# Mutational analysis of a minibinder against diphthamide biosynthesis protein 3

The site on diphthamide biosynthesis protein 3 from Piroplasmida posed a mixed chemical problem: acidic side chains lay among aromatic and aliphatic ones, beside a strand whose backbone offered hydrogen bonds. A binder had to cover nonpolar surface without leaving buried polar groups unpaired.

Target sequence: MSTTLTNTESRLDYSTEIINEVGLAGFNDQLVYEIVKLSDCEYDSETETFYYLCPCGDIFELFLEDLLKGNNVAECPSCSLRIKIDLKPGDLDEYVQMRN

Starting 93-residue minibinder: QSRRIRRLLHYKRIYRLVIPEVIRAAREVFGRDPSAALHYHLAESRRLAERNGGKGFLVPMRADMKNDRITATVYDFASKRALVMRFNVPPLQ

A model of the two together, with the target as the first chain:
């Protein structure tokens, strides 16, 4: 007997789990979709831009220059979700050092 | 740098494959379409569910690029059940 799933051409390998009686504790209740660690972003030193994936399939962009000015919120250009970068003192120092 | 951008575009492409699977699986498990909730944070999703008789979803999705994984959770306000889907992301190239 075959258990092969007759499927889509670009099948993804995944697992599923159903959890019962789930509370909402731990979900973000802010006016932003997610609070994001800077270390979880991809950084491009040539453009000095931080990238983070949006659930809509687009990409959030945050410029180092804006972060240095204290502007730590990015809005997705496609769906208008917002993220906030959780900046700690000194988090940007290593990126400023890369400018040399 | 160009490899970093190619990796982001790879994940963007994978995300577009993930979303239909999440929708299909949620329809199988809960009998309703979660698509309207794909881009709402908790406060918005809660308000929409309240206006729809307690029927609604919260759908947080997150990529963990260090471990090549995407996790999607479909939380159903009506049943207080969650469907968790954990996708393995194929390597770039």
């Amino acid at each position: 007997m075959s258990t092969t799933l007759t499927n889509t051409e670009s099948r993804l390998d995944y697992s599923t789990e159903i959890i019962n009686e789930v509370g909402l504790a731990g979900f973000n209740d802010q006016l932003v979709y997610e609070i994001v660690k800077l270390s979880d972003c991809e950084y491009d030193s040539e453009t000095e831009t931080f990238y983070y994936l949006c659930p809509c399939g687009d990409i959030f962009e945050l410029f180092l220059e804006d972060l240095l000015k204290g502007n730590n919120v990015a809005e997705c250009p496609s769906c208008s979700l917002r993220i906030k970068i959780d900046l700690k003192p000194g988090d940007l120092d290593e990126y400023v050092q890369m400018r040399n | 740098q160009s490899r970093r951008i190619r990796r982001l575009l790879h994940y963007k492409r994978i995300y577009r494959l993930v979303i239909p699977e999440v929708i299909r699986a949620a329809r199988e498990v809960f009998g309703r379409d979660p698509s309207a909730a794909l881009h709402y944070h908790l406060a918005e999703s809660r308000r929409l569910a309240e206006r729809n008789g307690g029927k609604g979803f919260l759908v947080p999705m997150r990529a963990d690029m260090k471990n090549d994984r995407i996790t999607a959770t479909v939380y159903d306000f009506a049943s207080k059940r969650a469907l968790v889907m954990r996708f393995n992301v194929p390597p770039l190239q």

All structures and changes in binding were predicted computationally, and none was confirmed by measurement. Each mutant was made from the running best, initially the starting design. Residues belong to the binder unless labelled as the target's.

## P20->L

With P20->L, binding was expected to stay about level with the running best. Neither residue made a steady target contact from this position in helix 1. Leucine generally suits helices better than proline, but no benefit emerged, and P20 was retained.

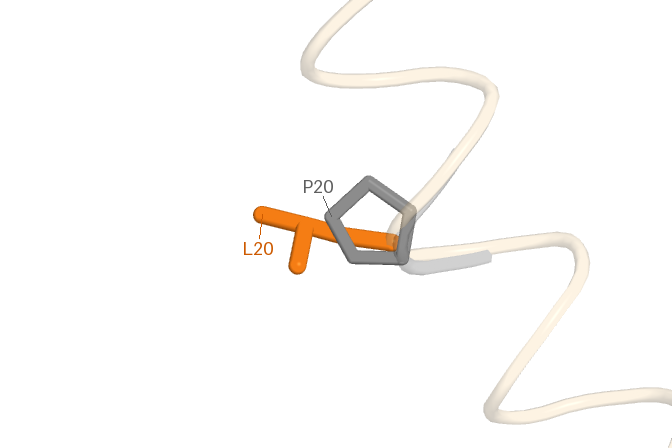
P20->L, with the old side chain gray and the new one orange; target residues, blue in other close-ups, were too distant to draw. The close-ups each come from a single predicted structure, whose polar contacts are dashed; the discussion ignores those that don't recur across predictions.

## L17->Y

Against the running best, L17->Y was predicted to be worse. Both side chains rested against target L12 from helix 1, so the contacts did not explain the decline. The mutation was dropped.

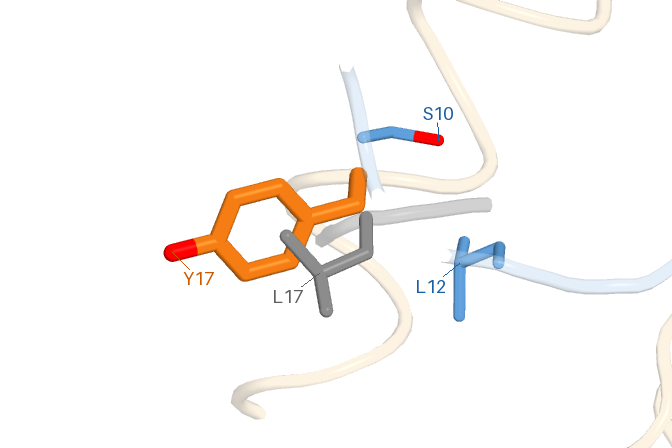
L17->Y beside target S10 and L12.

## R46->W

The modelled effect of R46->W was to reduce binding. In helix 3, R46 had formed a salt bridge with target D29, which a neutral indole could not reproduce. That loss was a plausible cause, although the mutant could not be placed reliably on the target. Arginine stayed.

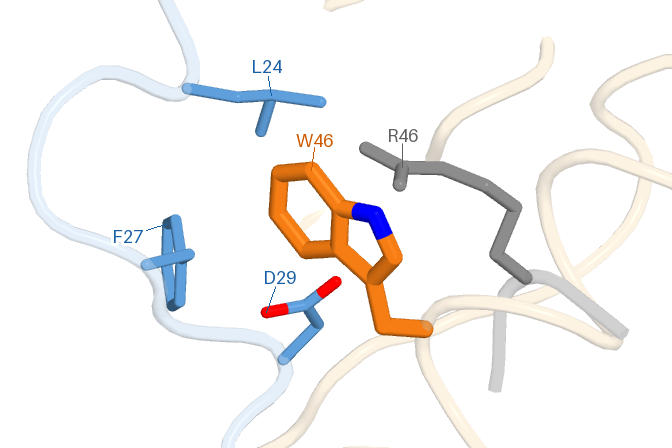
R46->W with target L24, F27 and D29.

## R86->E

For R86->E, the predicted outcome was a loss of affinity. R86 in strand 3 had paired its backbone with target S15 and its charge with target E17. The mutant had no dependable binding geometry and was discarded; repulsion between the two glutamates was one possible reason.

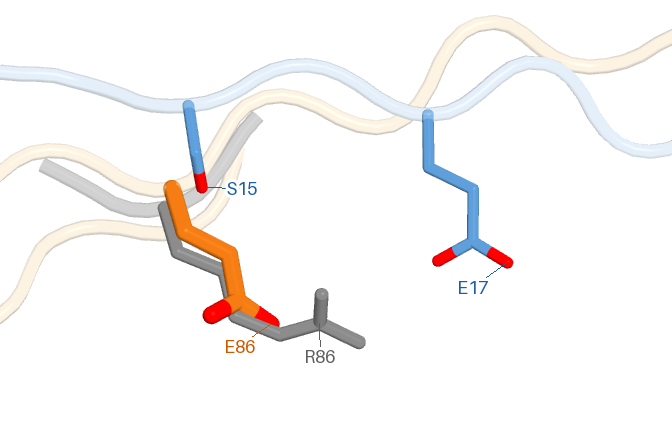
R86->E with target S15 and E17.

## F87->P

Binding was expected to decrease with F87->P. F87 had lain against target L12 and Y14, whereas the mutant's placement was uncertain. Proline removed both the aromatic ring and a backbone NH, and may have distorted strand 3 where it paired with the target. F87 was kept.

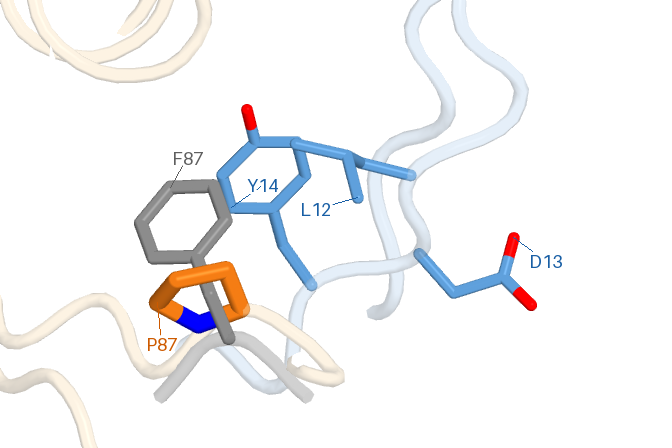
F87->P near target L12, D13 and Y14.

## H39->W + R81->Y + R86->L

This triple mutant was computed to be worse than the running best and was set aside. H39 in helix 2 had touched target C56 and C79; in strand 3, R81 had met target N20 and R86 had formed its salt bridge with target E17. No reliable complex emerged. Losing that bridge again may have mattered, but the mutations could not be separated.

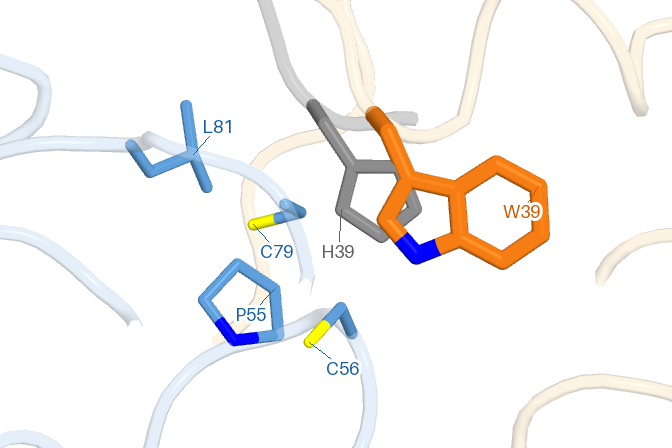
H39->W with target P55, C56, C79 and L81.

## A25->Q + V59->L + P60->R

The predicted effect of these mutations was to improve binding, and the mutant became the running best. Unlike alanine, Q25 in helix 1 hydrogen-bonded to target Y14, while R24 lost its own bond to that residue. In strand 1, L59 only grazed target Y33, as valine had, and R60 preserved proline's contact with target F27. Either the new amide or the removal of a strand proline might have helped; neither was tested alone.

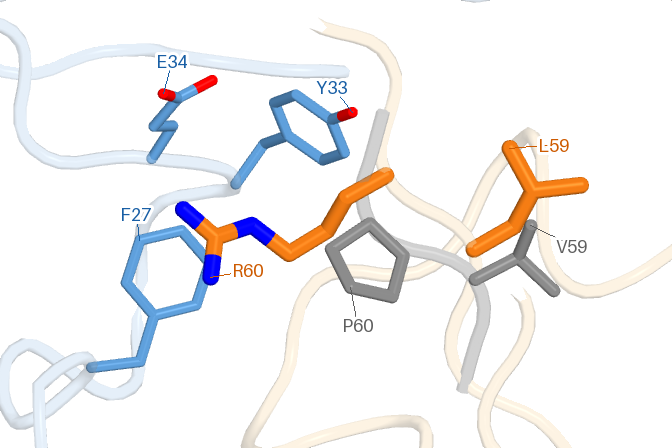
P60->R and V59->L with target F27, Y33 and E34.

## V84->I

For V84->I, the prediction was essentially unchanged affinity. Both β-branched residues maintained the strand 3 backbone bond to target E17 and leaned on target I19. The extra carbon apparently added little, and valine remained.

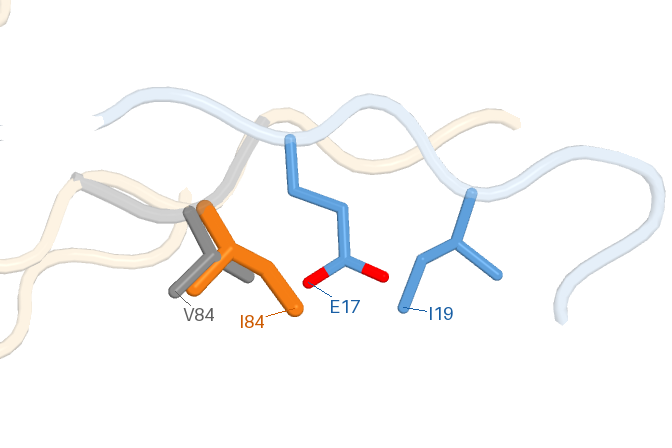
V84->I beside target E17 and I19.

## L17->R

With L17->R, binding was expected to remain near that of the running best. Arginine still touched target L12, and added a salt bridge to target E9 and a hydrogen bond to the backbone of target S10. The cost of desolvating and ordering a flexible, charged side chain may have offset these additions. It was not carried forward.

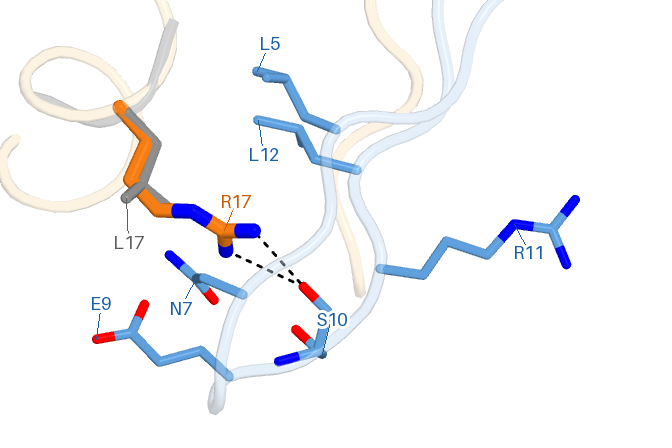
L17->R with target residues including E9, S10 and L12.

## H39->F

Compared with the running best, H39->F was predicted to be better, and it was adopted. Histidine had only brushed target C79, S80 and L81, and phenylalanine had no persistent target contact. Neighbouring Y40, however, now settled against target Y33, P55 and L81. The benefit may therefore have been indirect, with the nonpolar ring helping to position its neighbour.

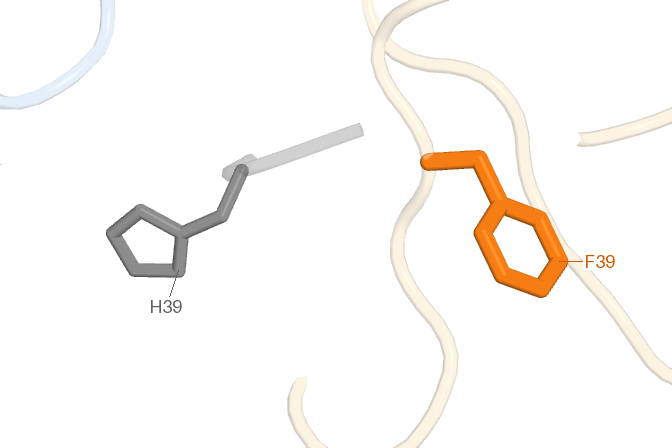
H39->F, with the old binder laid onto the new pose and no target residue close enough to draw.

## I5->L

The computed effect of I5->L was to weaken binding. From helix 1, isoleucine had contacted target D44 and Y51, while leucine held neither. R60 also lost its hydrogen bond to the backbone of target G26. Because the side chains are isomers, branching shape probably mattered more than hydrophobicity. I5 was retained.

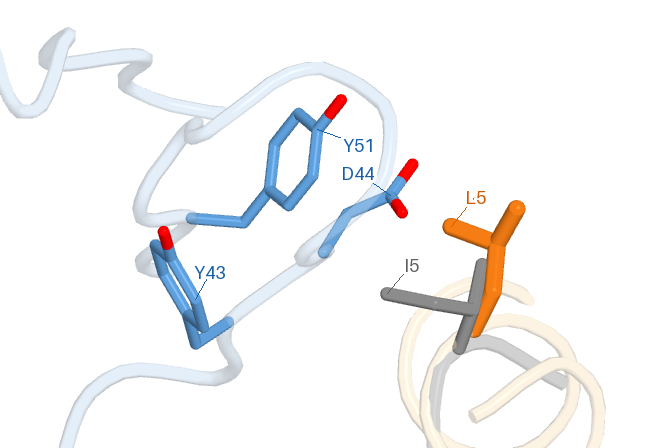
I5->L near target Y43, D44 and Y51.

## K12->F + L83->M + N88->F

The predicted outcome for this combination was a large loss of affinity, and it was rejected. In helix 1, F12 lay against target G57, D58 and I59 but lacked lysine's salt bridge to target D58. In strand 3, M83 reached target I18 as well as T16, and F88 kept the backbone bond to target D13. Covering an acid without balancing its charge may have been costly, though no mutation was isolated.

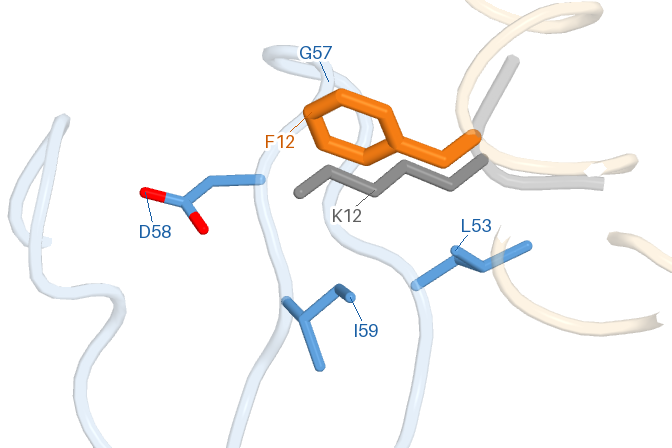
K12->F with target L53, G57, D58 and I59.

## M65->Y

Binding was expected to increase with M65->Y, which entered the running best. This loop position contacted target E42 both before and after. Elsewhere, R4 gained a salt bridge to that glutamate, E21 met target L5, and R62 rested on target E34. The more rigid ring may have helped organize the interface around target E42.

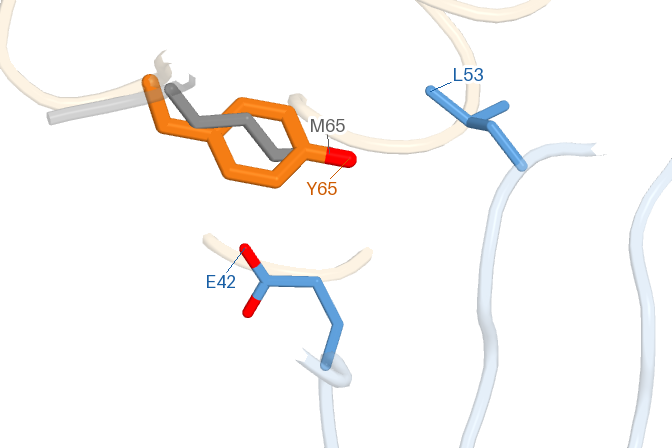
M65->Y beside target E42 and L53.

## H41->P + L42->D + Y65->L

Relative to the running best, this mutant was modelled as far worse and was not kept. Loop residue 41 exchanged target L31 and V32 for target F27 and Y33. In helix 3, L42 had covered target L24, F27 and N28, whereas D42 touched only target V32. L65 still met target E42. A carboxylate was probably ill suited to the largely nonpolar patch, but all three mutations could have contributed.

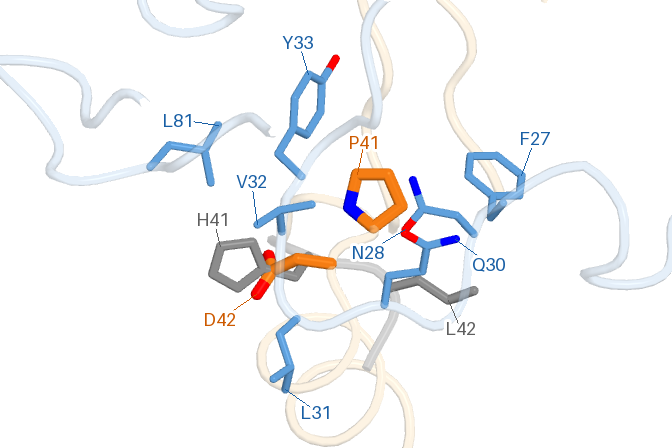
L42->D and H41->P with target residues including F27, L31, V32 and Y33.

## F39->H

The predicted effect of reverting F39->H was to reduce binding. Histidine made glancing contacts with target C56, C79, S80 and L81, where phenylalanine had no steady ones, and R62 no longer rested on target E34. This agreed with the earlier comparison and again suggested an indirect role for F39, which stayed.

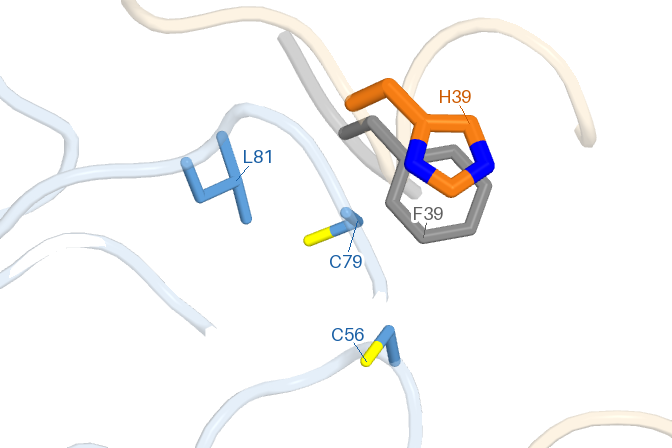
F39->H near target C56, C79 and L81.

## L58->W + M61->W + Y75->L

For these mutations, the prediction was a steep fall in affinity, and none was carried forward. In strand 1, W58 lost leucine's contact with target F27, while W61 kept the backbone bond to target Y33 and the contact with target P55. In strand 2, L75 still touched target V22 and L24, but lacked tyrosine's hydrogen bond to the target V22 backbone and its contact with target F27. Uncovering that ring and losing the hydroxyl were plausible causes, though their shares were unresolved.

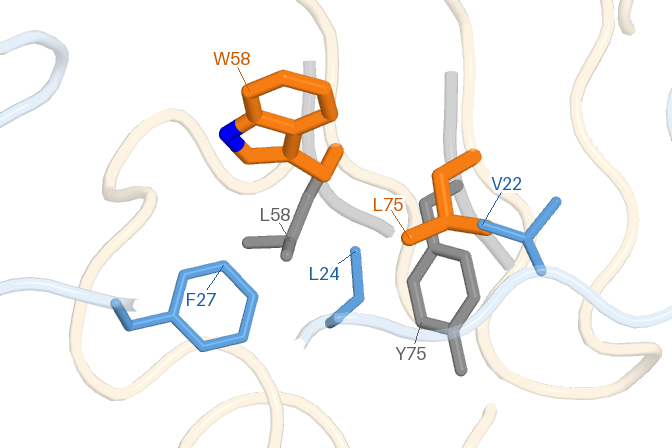
Y75->L and L58->W with target V22, L24 and F27.

## A25->Q + H39->F + V59->L + P60->R + M65->Y

The overall best design carried these mutations and was predicted to bind far better than the start, with a confidently modelled interface.

Final sequence: QSRRIRRLLHYKRIYRLVIPEVIRQAREVFGRDPSAALFYHLAESRRLAERNGGKGFLLRMRADYKNDRITATVYDFASKRALVMRFNVPPLQ

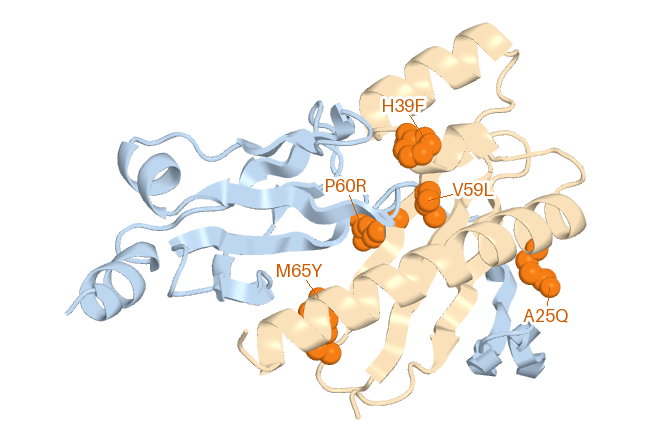
The final complex, with the target pale blue, the binder pale orange and side chains differing from the start as orange spheres.

The predictions favored a binder whose strand 3 paired with the target backbone through K80, A82, V84, R86 and N88. Basic side chains suited the target's acids: R4 and R7 faced target E42, R62 target E34, and R86 target E17. K12 and R46 also appeared worth keeping, although their salt bridges were absent from the final model. Nonpolar coverage came from β-branched I5 on target Y51, and from L42, L58 and Y75 around target F27. Phenylalanine was preferred to histidine at position 39 and tyrosine to methionine at 65, while Q25, L59 and R60 were supported only as a group.

The predictions disfavored leucine at 5, tyrosine at 17, tryptophan at 46, charge reversal at 86 and proline at 87. Less directly, the combined mutants argued against adding an acid or losing coverage near target F27. Additional contacts alone did not ensure better predicted binding.